A leucine at the end of a helix, flanked by a lysine and an asparagine, is the landmark of this site on the target, a phage protein. The binder is an antibody Fv, with VH and VL each numbered sequentially. None of these binders has been made or tested, so structures and binding effects alike are computed predictions.

Target: MGENILNILRDLLQAARINGDKDRARNLQTMIGDLQRIDKNYVSRDQLVAYINSQLKAAEAAKQKAMKVGVEILVDEDYDRLLITLLQEYQPTQLNESQVRSYFAELVKLNPGITKGLLMKTIKQEYPGQYDGSMAAQIAGEFN

Starting design: VH: QVQLQESGPGLVKPSETLSLTCTVSGFSGGGYFRHWVRQAPGKGLEWLGVITSAELSAYNTPFTSRLTISVDTSKNQFSLKLSSVTAADTAVYYCARTNLPFDAHWGQGTLVTVSS VL: EIVLTQSPDFQSVTPKEKVTITCRASQSVGSRLHWYQQKPDQSPKLLIKHATTLASGIPSRFSGSGSGTDFTLTINSLEAEDAATYYCQQDDAVPYTFGQGTKLEIK

The predicted pose of the binder on its target:
Amino acid sequence: MGENILNILRDLLQAARINGDKDRARNLQTMIGDLQRIDKNYVSRDQLVAYINSQLKAAEAAKQKAMKVGVEILVDEDYDRLLITLLQEYQPTQLNESQVRSYFAELVKLNPGITKGLLMKTIKQEYPGQYDGSMAAQIAGEFN
Amino acid sequence: QVQLQESGPGLVKPSETLSLTCTVSGFSGGGYFRHWVRQAPGKGLEWLGVITSAELSAYNTPFTSRLTISVDTSKNQFSLKLSSVTAADTAVYYCARTNLPFDAHWGQGTLVTVSS
Amino acid sequence: EIVLTQSPDFQSVTPKEKVTITCRASQSVGSRLHWYQQKPDQSPKLLIKHATTLASGIPSRFSGSGSGTDFTLTINSLEAEDAATYYCQQDDAVPYTFGQGTKLEIK
Repeated sequence: MGENILNILRDLLQAARINGDKDRARNLQTMIGDLQRIDKNYVSRDQLVAYINSQLKAAEAAKQKAMKVGVEILVDEDYDRLLITLLQEYQPTQLNESQVRSYFAELVKLNPGITKGLLMKTIKQEYPGQYDGSMAAQIAGEFN
Repeated sequence: QVQLQESGPGLVKPSETLSLTCTVSGFSGGGYFRHWVRQAPGKGLEWLGVITSAELSAYNTPFTSRLTISVDTSKNQFSLKLSSVTAADTAVYYCARTNLPFDAHWGQGTLVTVSS
Repeated sequence: EIVLTQSPDFQSVTPKEKVTITCRASQSVGSRLHWYQQKPDQSPKLLIKHATTLASGIPSRFSGSGSGTDFTLTINSLEAEDAATYYCQQDDAVPYTFGQGTKLEIK
């Protein structure tokens, strides 16, 4: 078992309360509560990253809806800053196009007849959450 | 902080199967390319083969009939089985992992002696 | 199979001097040539990746150069702790191969 994210977030919550940072404390308490729906006692680094990405996707979707109908939405700048900071700290290293292309080239060396499906299966198992899925699929097509 | 550790019997009888397991620990996600390398006493390094999580593998030519590398991602382990061993297979066996961007992490190595 | 031939096999060197070790590949490997250091009873340690890039935590007195078939590892001011065996390794083509090693001693 690795590092328990709940303990880290509780330490950050305590610091926010000591410093009188009410916005940060509220946002941390909400995040802890949301994560405890996964497991009350233990939350992994990967679960935190998935949660943050889900929250960022939801926020972007809400912004796009508001823009289409011309409605202004309230932005919690502290929450956005918290999400981005935690993502930068805990997100695994991301592969760019060149690195994905290099990775697929390595796989072709191992299996010259490798299919697009096997390329995508392998990168998903080896680098979960570390690449843009549609970008990788496009690059995998270049090898067939 | 990635750590690799080889485990298995240090003594194997001729004609039997050498079996080793590499356990990967420490953080940093799943393994990427998982290698076995060996070094006979007083000799250089010899690459044996590689495997991915999708069980895509490649072996060094002399070993294609005797060597099987397998992976168990749920246990963060990968293993080596080398059949029909002789004294020539006596070596320190290393497991290693390579990743993107390029880096390489090696286990401590384990001596396997093939002797009656 | 790509054969990597190192030169010299062995070298005894005075501290603070410059050391040069070469690696020649039997066919081009582009820049897919790495250098490892191995001290007695230890596993190999990555020094140089992709011919020229210093690995994390490696002192700047180490450098690598070359591409294609001819590669060089340089230690610009040898220290006592650099006594080791050095290997080049290519991963351009399966099977991946190592050079035969260069043993470096002090004095």

## Step 1: VH Leu56

Q: Would tyrosine in place of VH Leu56, in CDR-H2, improve predicted binding over the starting design?

A: No, it is a setback. Tyrosine trades a branched aliphatic side chain for a larger ring with a hydroxyl. Neither design can be placed reliably on the target, so contacts cannot explain the loss.

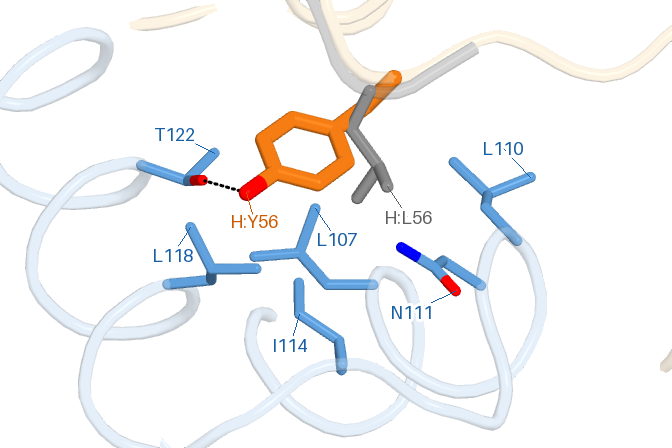
Tyrosine (orange) in place of VH Leu56 (gray), with target residues including Leu107, Leu110 and Ile114 (blue). Only one of the repeated predictions is pictured each time, with dashes for its possible hydrogen bonds; only those that persist from model to model count as bonds in the text.

## Step 2: VH Val50

Q: Is tyrosine in place of VH Val50, in CDR-H2, an improvement or a regression in predicted binding?

A: A regression. The ring may be too bulky for a position held by a small valine, but with both poses uncertain, this is only an inference.

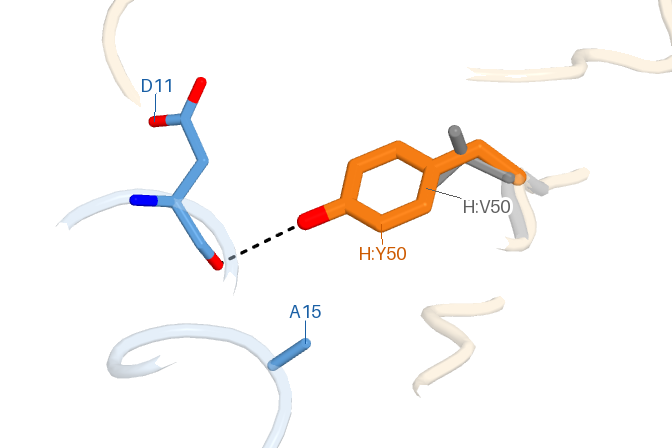
Tyrosine in place of VH Val50, with the old binder overlaid on the new pose and target Asp11 and Ala15 drawn.

## Step 3: VH Phe33

Q: Is the design expected to bind worse with tyrosine in place of VH Phe33, in CDR-H1?

A: Yes, worse. The change adds only a hydroxyl, which can be costly to bury without a hydrogen-bond partner. Neither model is dependable enough to show whether that happens here.

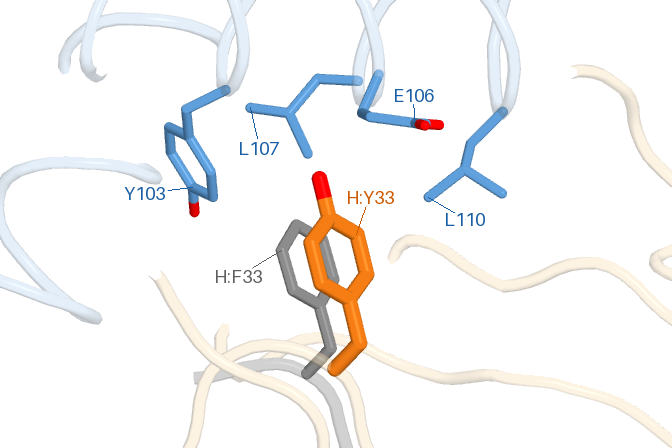
Tyrosine in place of VH Phe33, with target Tyr103, Glu106, Leu107 and Leu110.

## Step 4: VH Ser57

Q: Does phenylalanine in place of VH Ser57, in CDR-H2, make a stronger or a weaker predicted binder?

A: Neither; the two are equivalent. Exchanging a small polar group for a large hydrophobic ring leaves the pose unresolved, and serine stays.

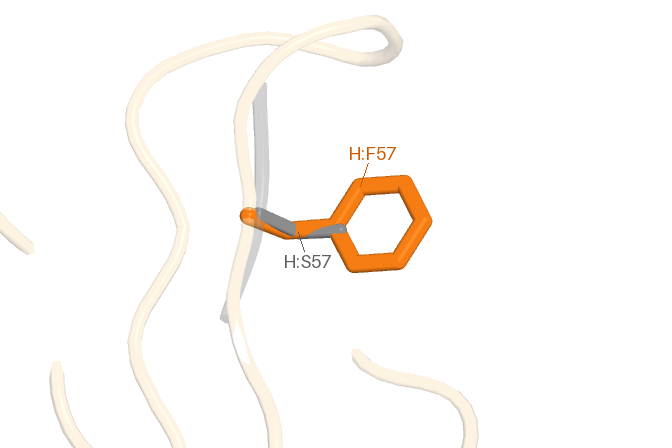
Phenylalanine in place of VH Ser57, with no target residue near enough to draw.

## Step 5: VH Gly30

Q: Does arginine in place of VH Gly30, in CDR-H1, give a poorer predicted binder?

A: No, an equivalent one. Arginine adds a positive charge and restricts a flexible backbone, yet the binder's placement remains uncertain. Glycine is retained.

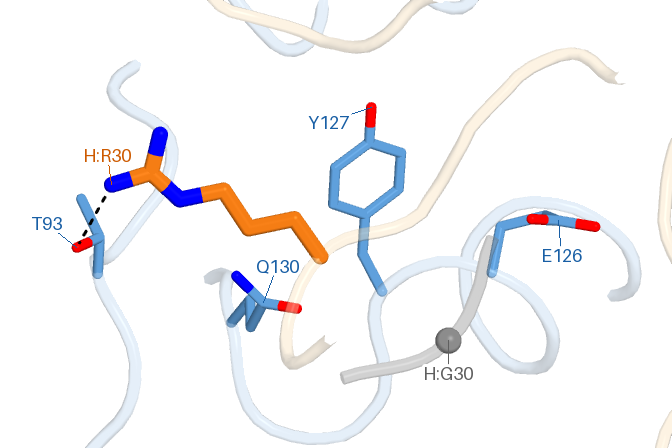
Arginine in place of VH Gly30, with the old binder overlaid on the new pose and target Thr93, Glu126, Tyr127 and Gln130 drawn.

## Step 6: VH Leu56

Q: Would isoleucine in place of VH Leu56, in CDR-H2, improve predicted binding?

A: No, it is a lateral change, again without a trustworthy pose. Taken with the tyrosine result, it suggests that this position prefers a medium aliphatic side chain. The starting design remains the best so far.

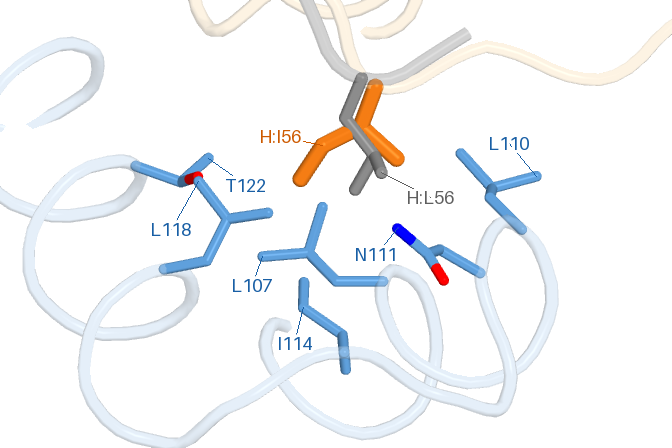
Isoleucine in place of VH Leu56, with target residues including Leu107, Leu110 and Ile114.

## Step 7: VL Arg32

Q: In modelled binding, is lysine in place of VL Arg32, in CDR-L1, an improvement or a regression?

A: An improvement, and lysine is carried forward. The binder now takes a credible pose, with the positive charge kept on a smaller group. The new lysine lies near target Lys109, a pairing of like charges that does not itself explain the gain.

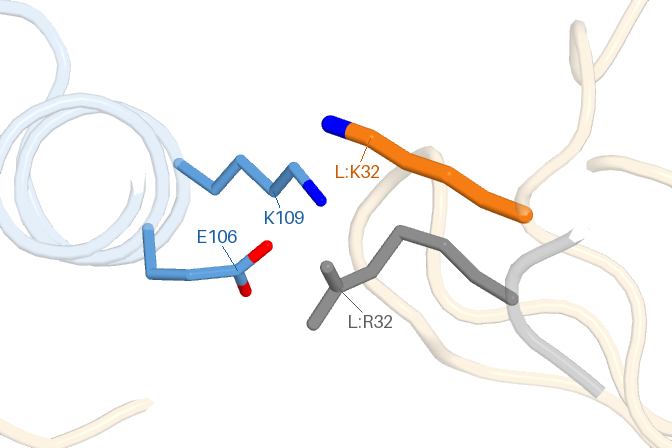
Lysine in place of VL Arg32, with target Glu106 and Lys109.

## Step 8: VH Leu100

Q: With glutamine in place of VH Leu100, in CDR-H3, is predicted binding worse than for the best design so far?

A: No, about the same. Leucine rests against target Ser102, Tyr103 and Glu106, whereas glutamine keeps only the Glu106 contact. A polar amide beside that glutamate may offset the lost packing. Leucine stays.

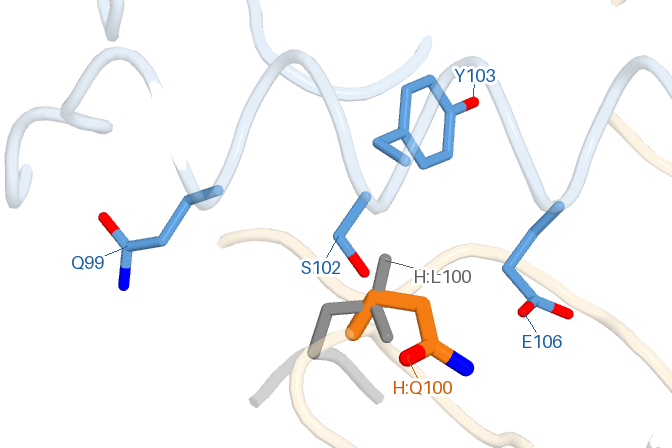
Glutamine in place of VH Leu100, with target Gln99, Ser102, Tyr103 and Glu106.

## Step 9: VL Tyr96

Q: Is the variant with aspartate in place of VL Tyr96, in CDR-L3, predicted to be a stronger binder or a weaker one?

A: A stronger one, and it becomes the best design so far. Tyrosine only grazes target Glu106, Lys109 and Leu110, and aspartate just brushes Lys109. Meanwhile, VL Lys32 no longer sits close to that target lysine. A negative charge plausibly suits this positive neighborhood better than a loosely engaged ring.

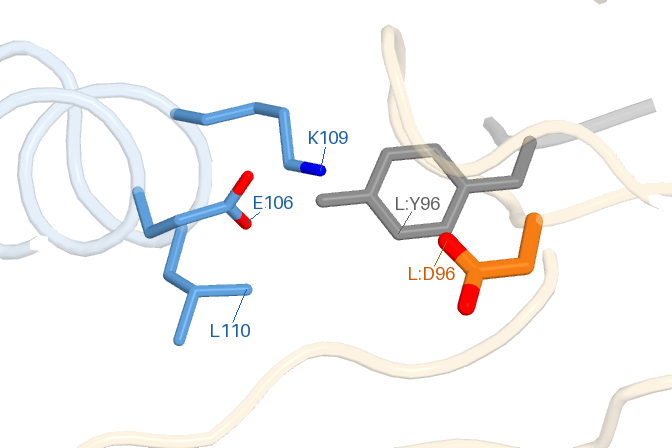
Aspartate in place of VL Tyr96, with target Glu106, Lys109 and Leu110.

## Step 10: VH Asn99

Q: Is the variant with threonine in place of VH Asn99, in CDR-H3, expected to be a poorer binder?

A: Yes, a poorer one, so asparagine stays. Neither residue touches the target consistently, but VL Lys32 is again near target Lys109. The effect may be indirect, with the branched threonine altering the loop's shape.

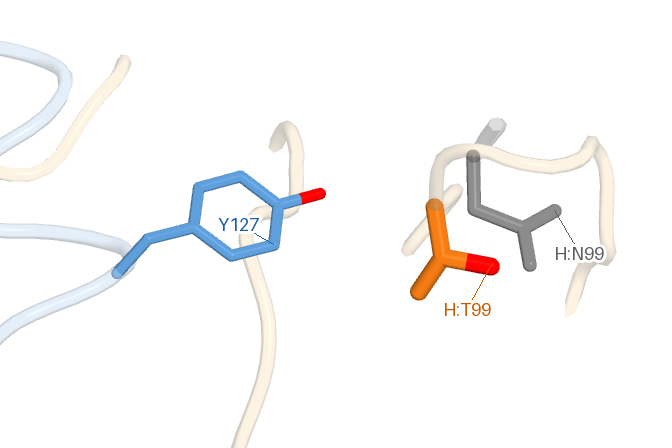
Threonine in place of VH Asn99, with target Tyr127.

## Step 11: VL Lys32

Q: Would arginine in place of VL Lys32, in CDR-L1, improve predicted binding now that VL Asp96 is present?

A: No, it is a setback. Both residues form a salt bridge with target Glu106, but arginine also approaches target Lys109. Elsewhere, VH Leu100 gains packing against target Glu106, VL Val94 meets target Leu110, and VL Asp91 loses its like-charge encounter with Glu106. These apparent benefits fall short, perhaps because the longer arginine invites repulsion. Lysine stays.

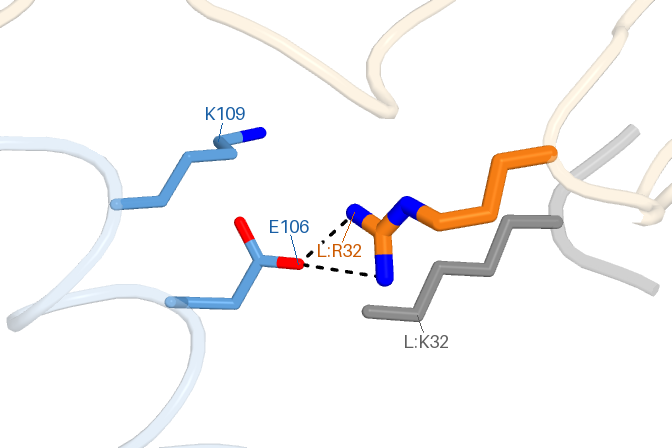
Arginine in place of VL Lys32, with target Glu106 and Lys109.

## Step 12: VL Asp92

Q: Is glutamate in place of VL Asp92, in CDR-L3, an improvement or a regression in computed binding?

A: Neither; it performs on par. Both acids make only glancing contact with target Lys109, and the extra reach creates no salt bridge. Aspartate is kept.

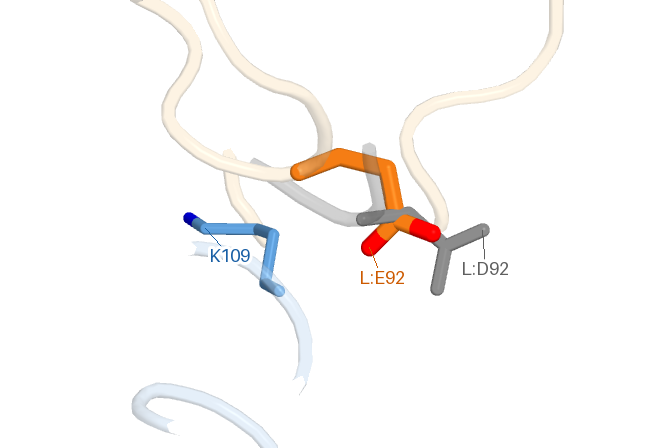
Glutamate in place of VL Asp92, with target Lys109.

## Step 13: VH Ser57

Q: Is the design predicted to bind worse with methionine in place of VH Ser57, in CDR-H2?

A: No, about the same. Either residue merely skims target Leu110, and a hydrogen bond from the VH Gly31 backbone to target Tyr127 disappears without evident cost. As phenylalanine is also neutral here, the position seems peripheral. Serine remains.

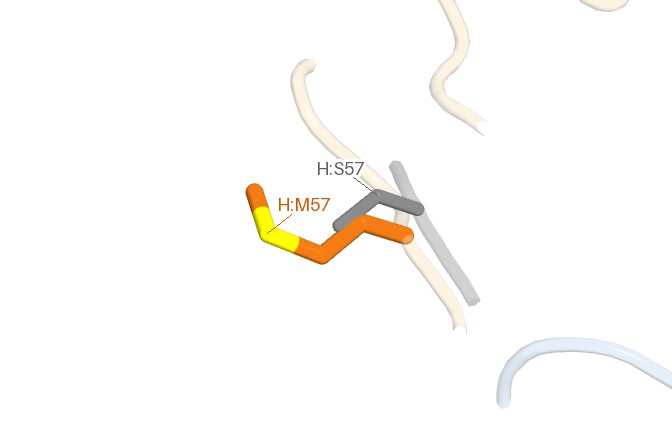
Methionine in place of VH Ser57, with no target residue close enough to show.

## Step 14: VH Val50

Q: Does arginine in place of VH Val50, in CDR-H2, make a stronger or a weaker predicted binder?

A: A far weaker one. Valine sits against target Leu110, while the arginine variant has no reliable placement at all. Since tyrosine also does worse here, the position probably needs a compact hydrophobic side chain. Valine stays.

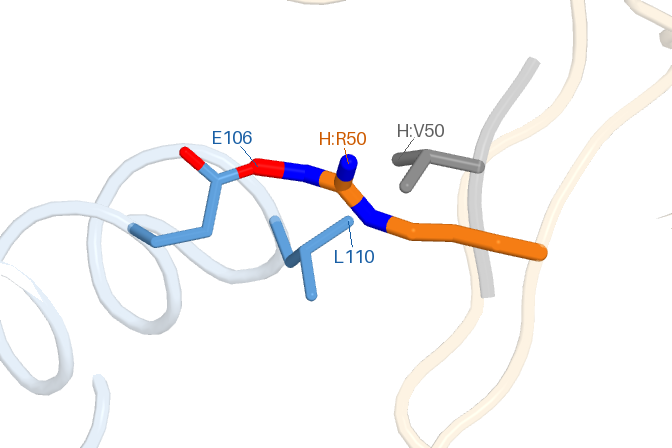
Arginine in place of VH Val50, with target Glu106 and Leu110.

## Step 15: VH Thr52

Q: Does valine in place of VH Thr52, in CDR-H2, give a poorer predicted binder?

A: No, a far better one, and the change is kept. Threonine lightly touches target Leu107, Leu110, Thr122 and Glu126, whereas valine settles against Leu107. Valine has nearly the same shape, with a methyl replacing the hydroxyl, which likely suits this hydrophobic patch.

The surrounding contacts shift too. VH Glu55 gains packing and a salt bridge with target Lys121, and VH Ala58 meets target Leu110. VH Phe33 loses its packing against target Leu107, and the backbones of VH Gly31 and Ser53 lose hydrogen bonds to target Tyr127 and Glu126, respectively.

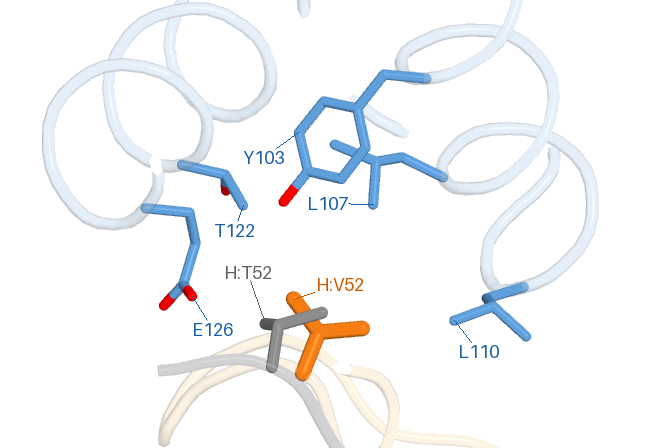
Valine in place of VH Thr52, with target Tyr103, Leu107, Leu110, Thr122 and Glu126.

## Step 16: VH Gly30

Q: Would alanine in place of VH Gly30, in CDR-H1, improve predicted binding over the best design so far?

A: No, it is a lateral change. Glycine has faint contact with target Glu126 and Tyr127. Alanine leans on Tyr127, and VH Gly31 gains a backbone-to-backbone hydrogen bond with Glu126. The added contacts bring no clear benefit, so glycine stays.

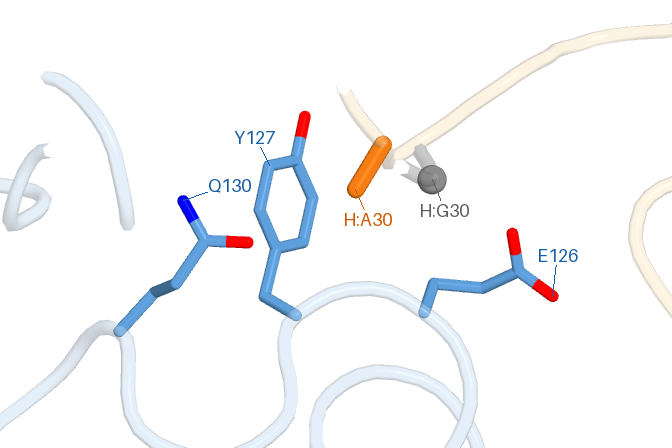
Alanine in place of VH Gly30, with target Glu126, Tyr127 and Gln130.

## Step 17: VL Ala93

Q: In predicted binding, is aspartate in place of VL Ala93, in CDR-L3, an improvement or a regression?

A: Neither; it is on par, and alanine remains. Both residues scarcely reach target Lys109. VL Lys32 comes near that lysine again, so this proximity does not always signal a net loss.

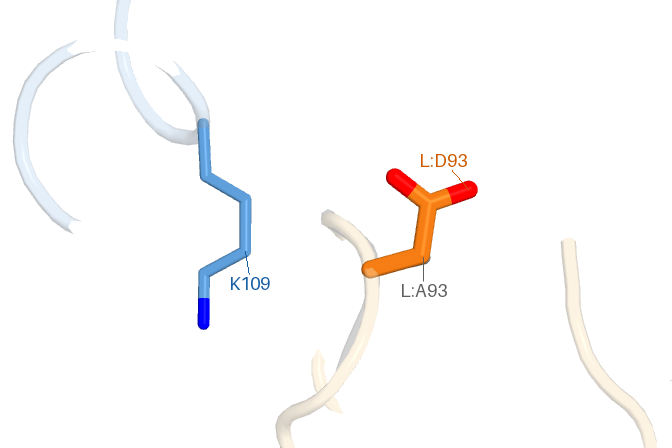
Aspartate in place of VL Ala93, with target Lys109.

## What this target wants

The best design overall comes from step 15. It carries lysine in place of VL Arg32, aspartate in place of VL Tyr96 and valine in place of VH Thr52. It is predicted to bind far better than the start, with moderate confidence in the modelled interface.

Final design: VH: QVQLQESGPGLVKPSETLSLTCTVSGFSGGGYFRHWVRQAPGKGLEWLGVIVSAELSAYNTPFTSRLTISVDTSKNQFSLKLSSVTAADTAVYYCARTNLPFDAHWGQGTLVTVSS VL: EIVLTQSPDFQSVTPKEKVTITCRASQSVGSKLHWYQQKPDQSPKLLIKHATTLASGIPSRFSGSGSGTDFTLTINSLEAEDAATYYCQQDDAVPDTFGQGTKLEIK

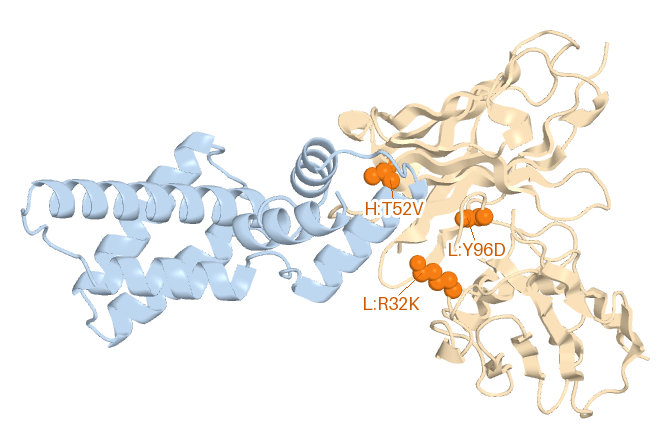
The whole final complex, with the target pale blue, the binder pale orange and the side chains that differ from the start as orange spheres.

The predictions favor a hydrophobic center over target Leu107 and Leu110, the landmark leucine. Compact nonpolar side chains suit it: VH Val52 meets Leu107, while VH Val50, VH Ala58 and VL Val94 gather around Leu110. Larger hydrophobic residues extend the patch, with VH Leu56 against target Leu107 and Ile114, VH Phe33 against Tyr103, Glu106 and Leu110, and VH Leu100 against Tyr103 and Glu106.

Around that center, the models favor complementary charges. VL Lys32 pairs with target Glu106, VH Glu55 pairs with target Lys121, and aspartate is preferred to tyrosine at VL position 96, near target Lys109. Backbone hydrogen bonds link VH Gly31 to target Glu126 and VL Asp91 to target Lys109.

VH positions 30, 57 and 100 and VL positions 92 and 93 tolerate the changes tried without clear gain. The predictions argue against bulky side chains at VH position 50, especially arginine, and against tyrosine at VH positions 33 and 56, though the tyrosine results rest on uncertain poses. They also disfavor threonine at VH positions 52 and 99 and arginine at VL position 32.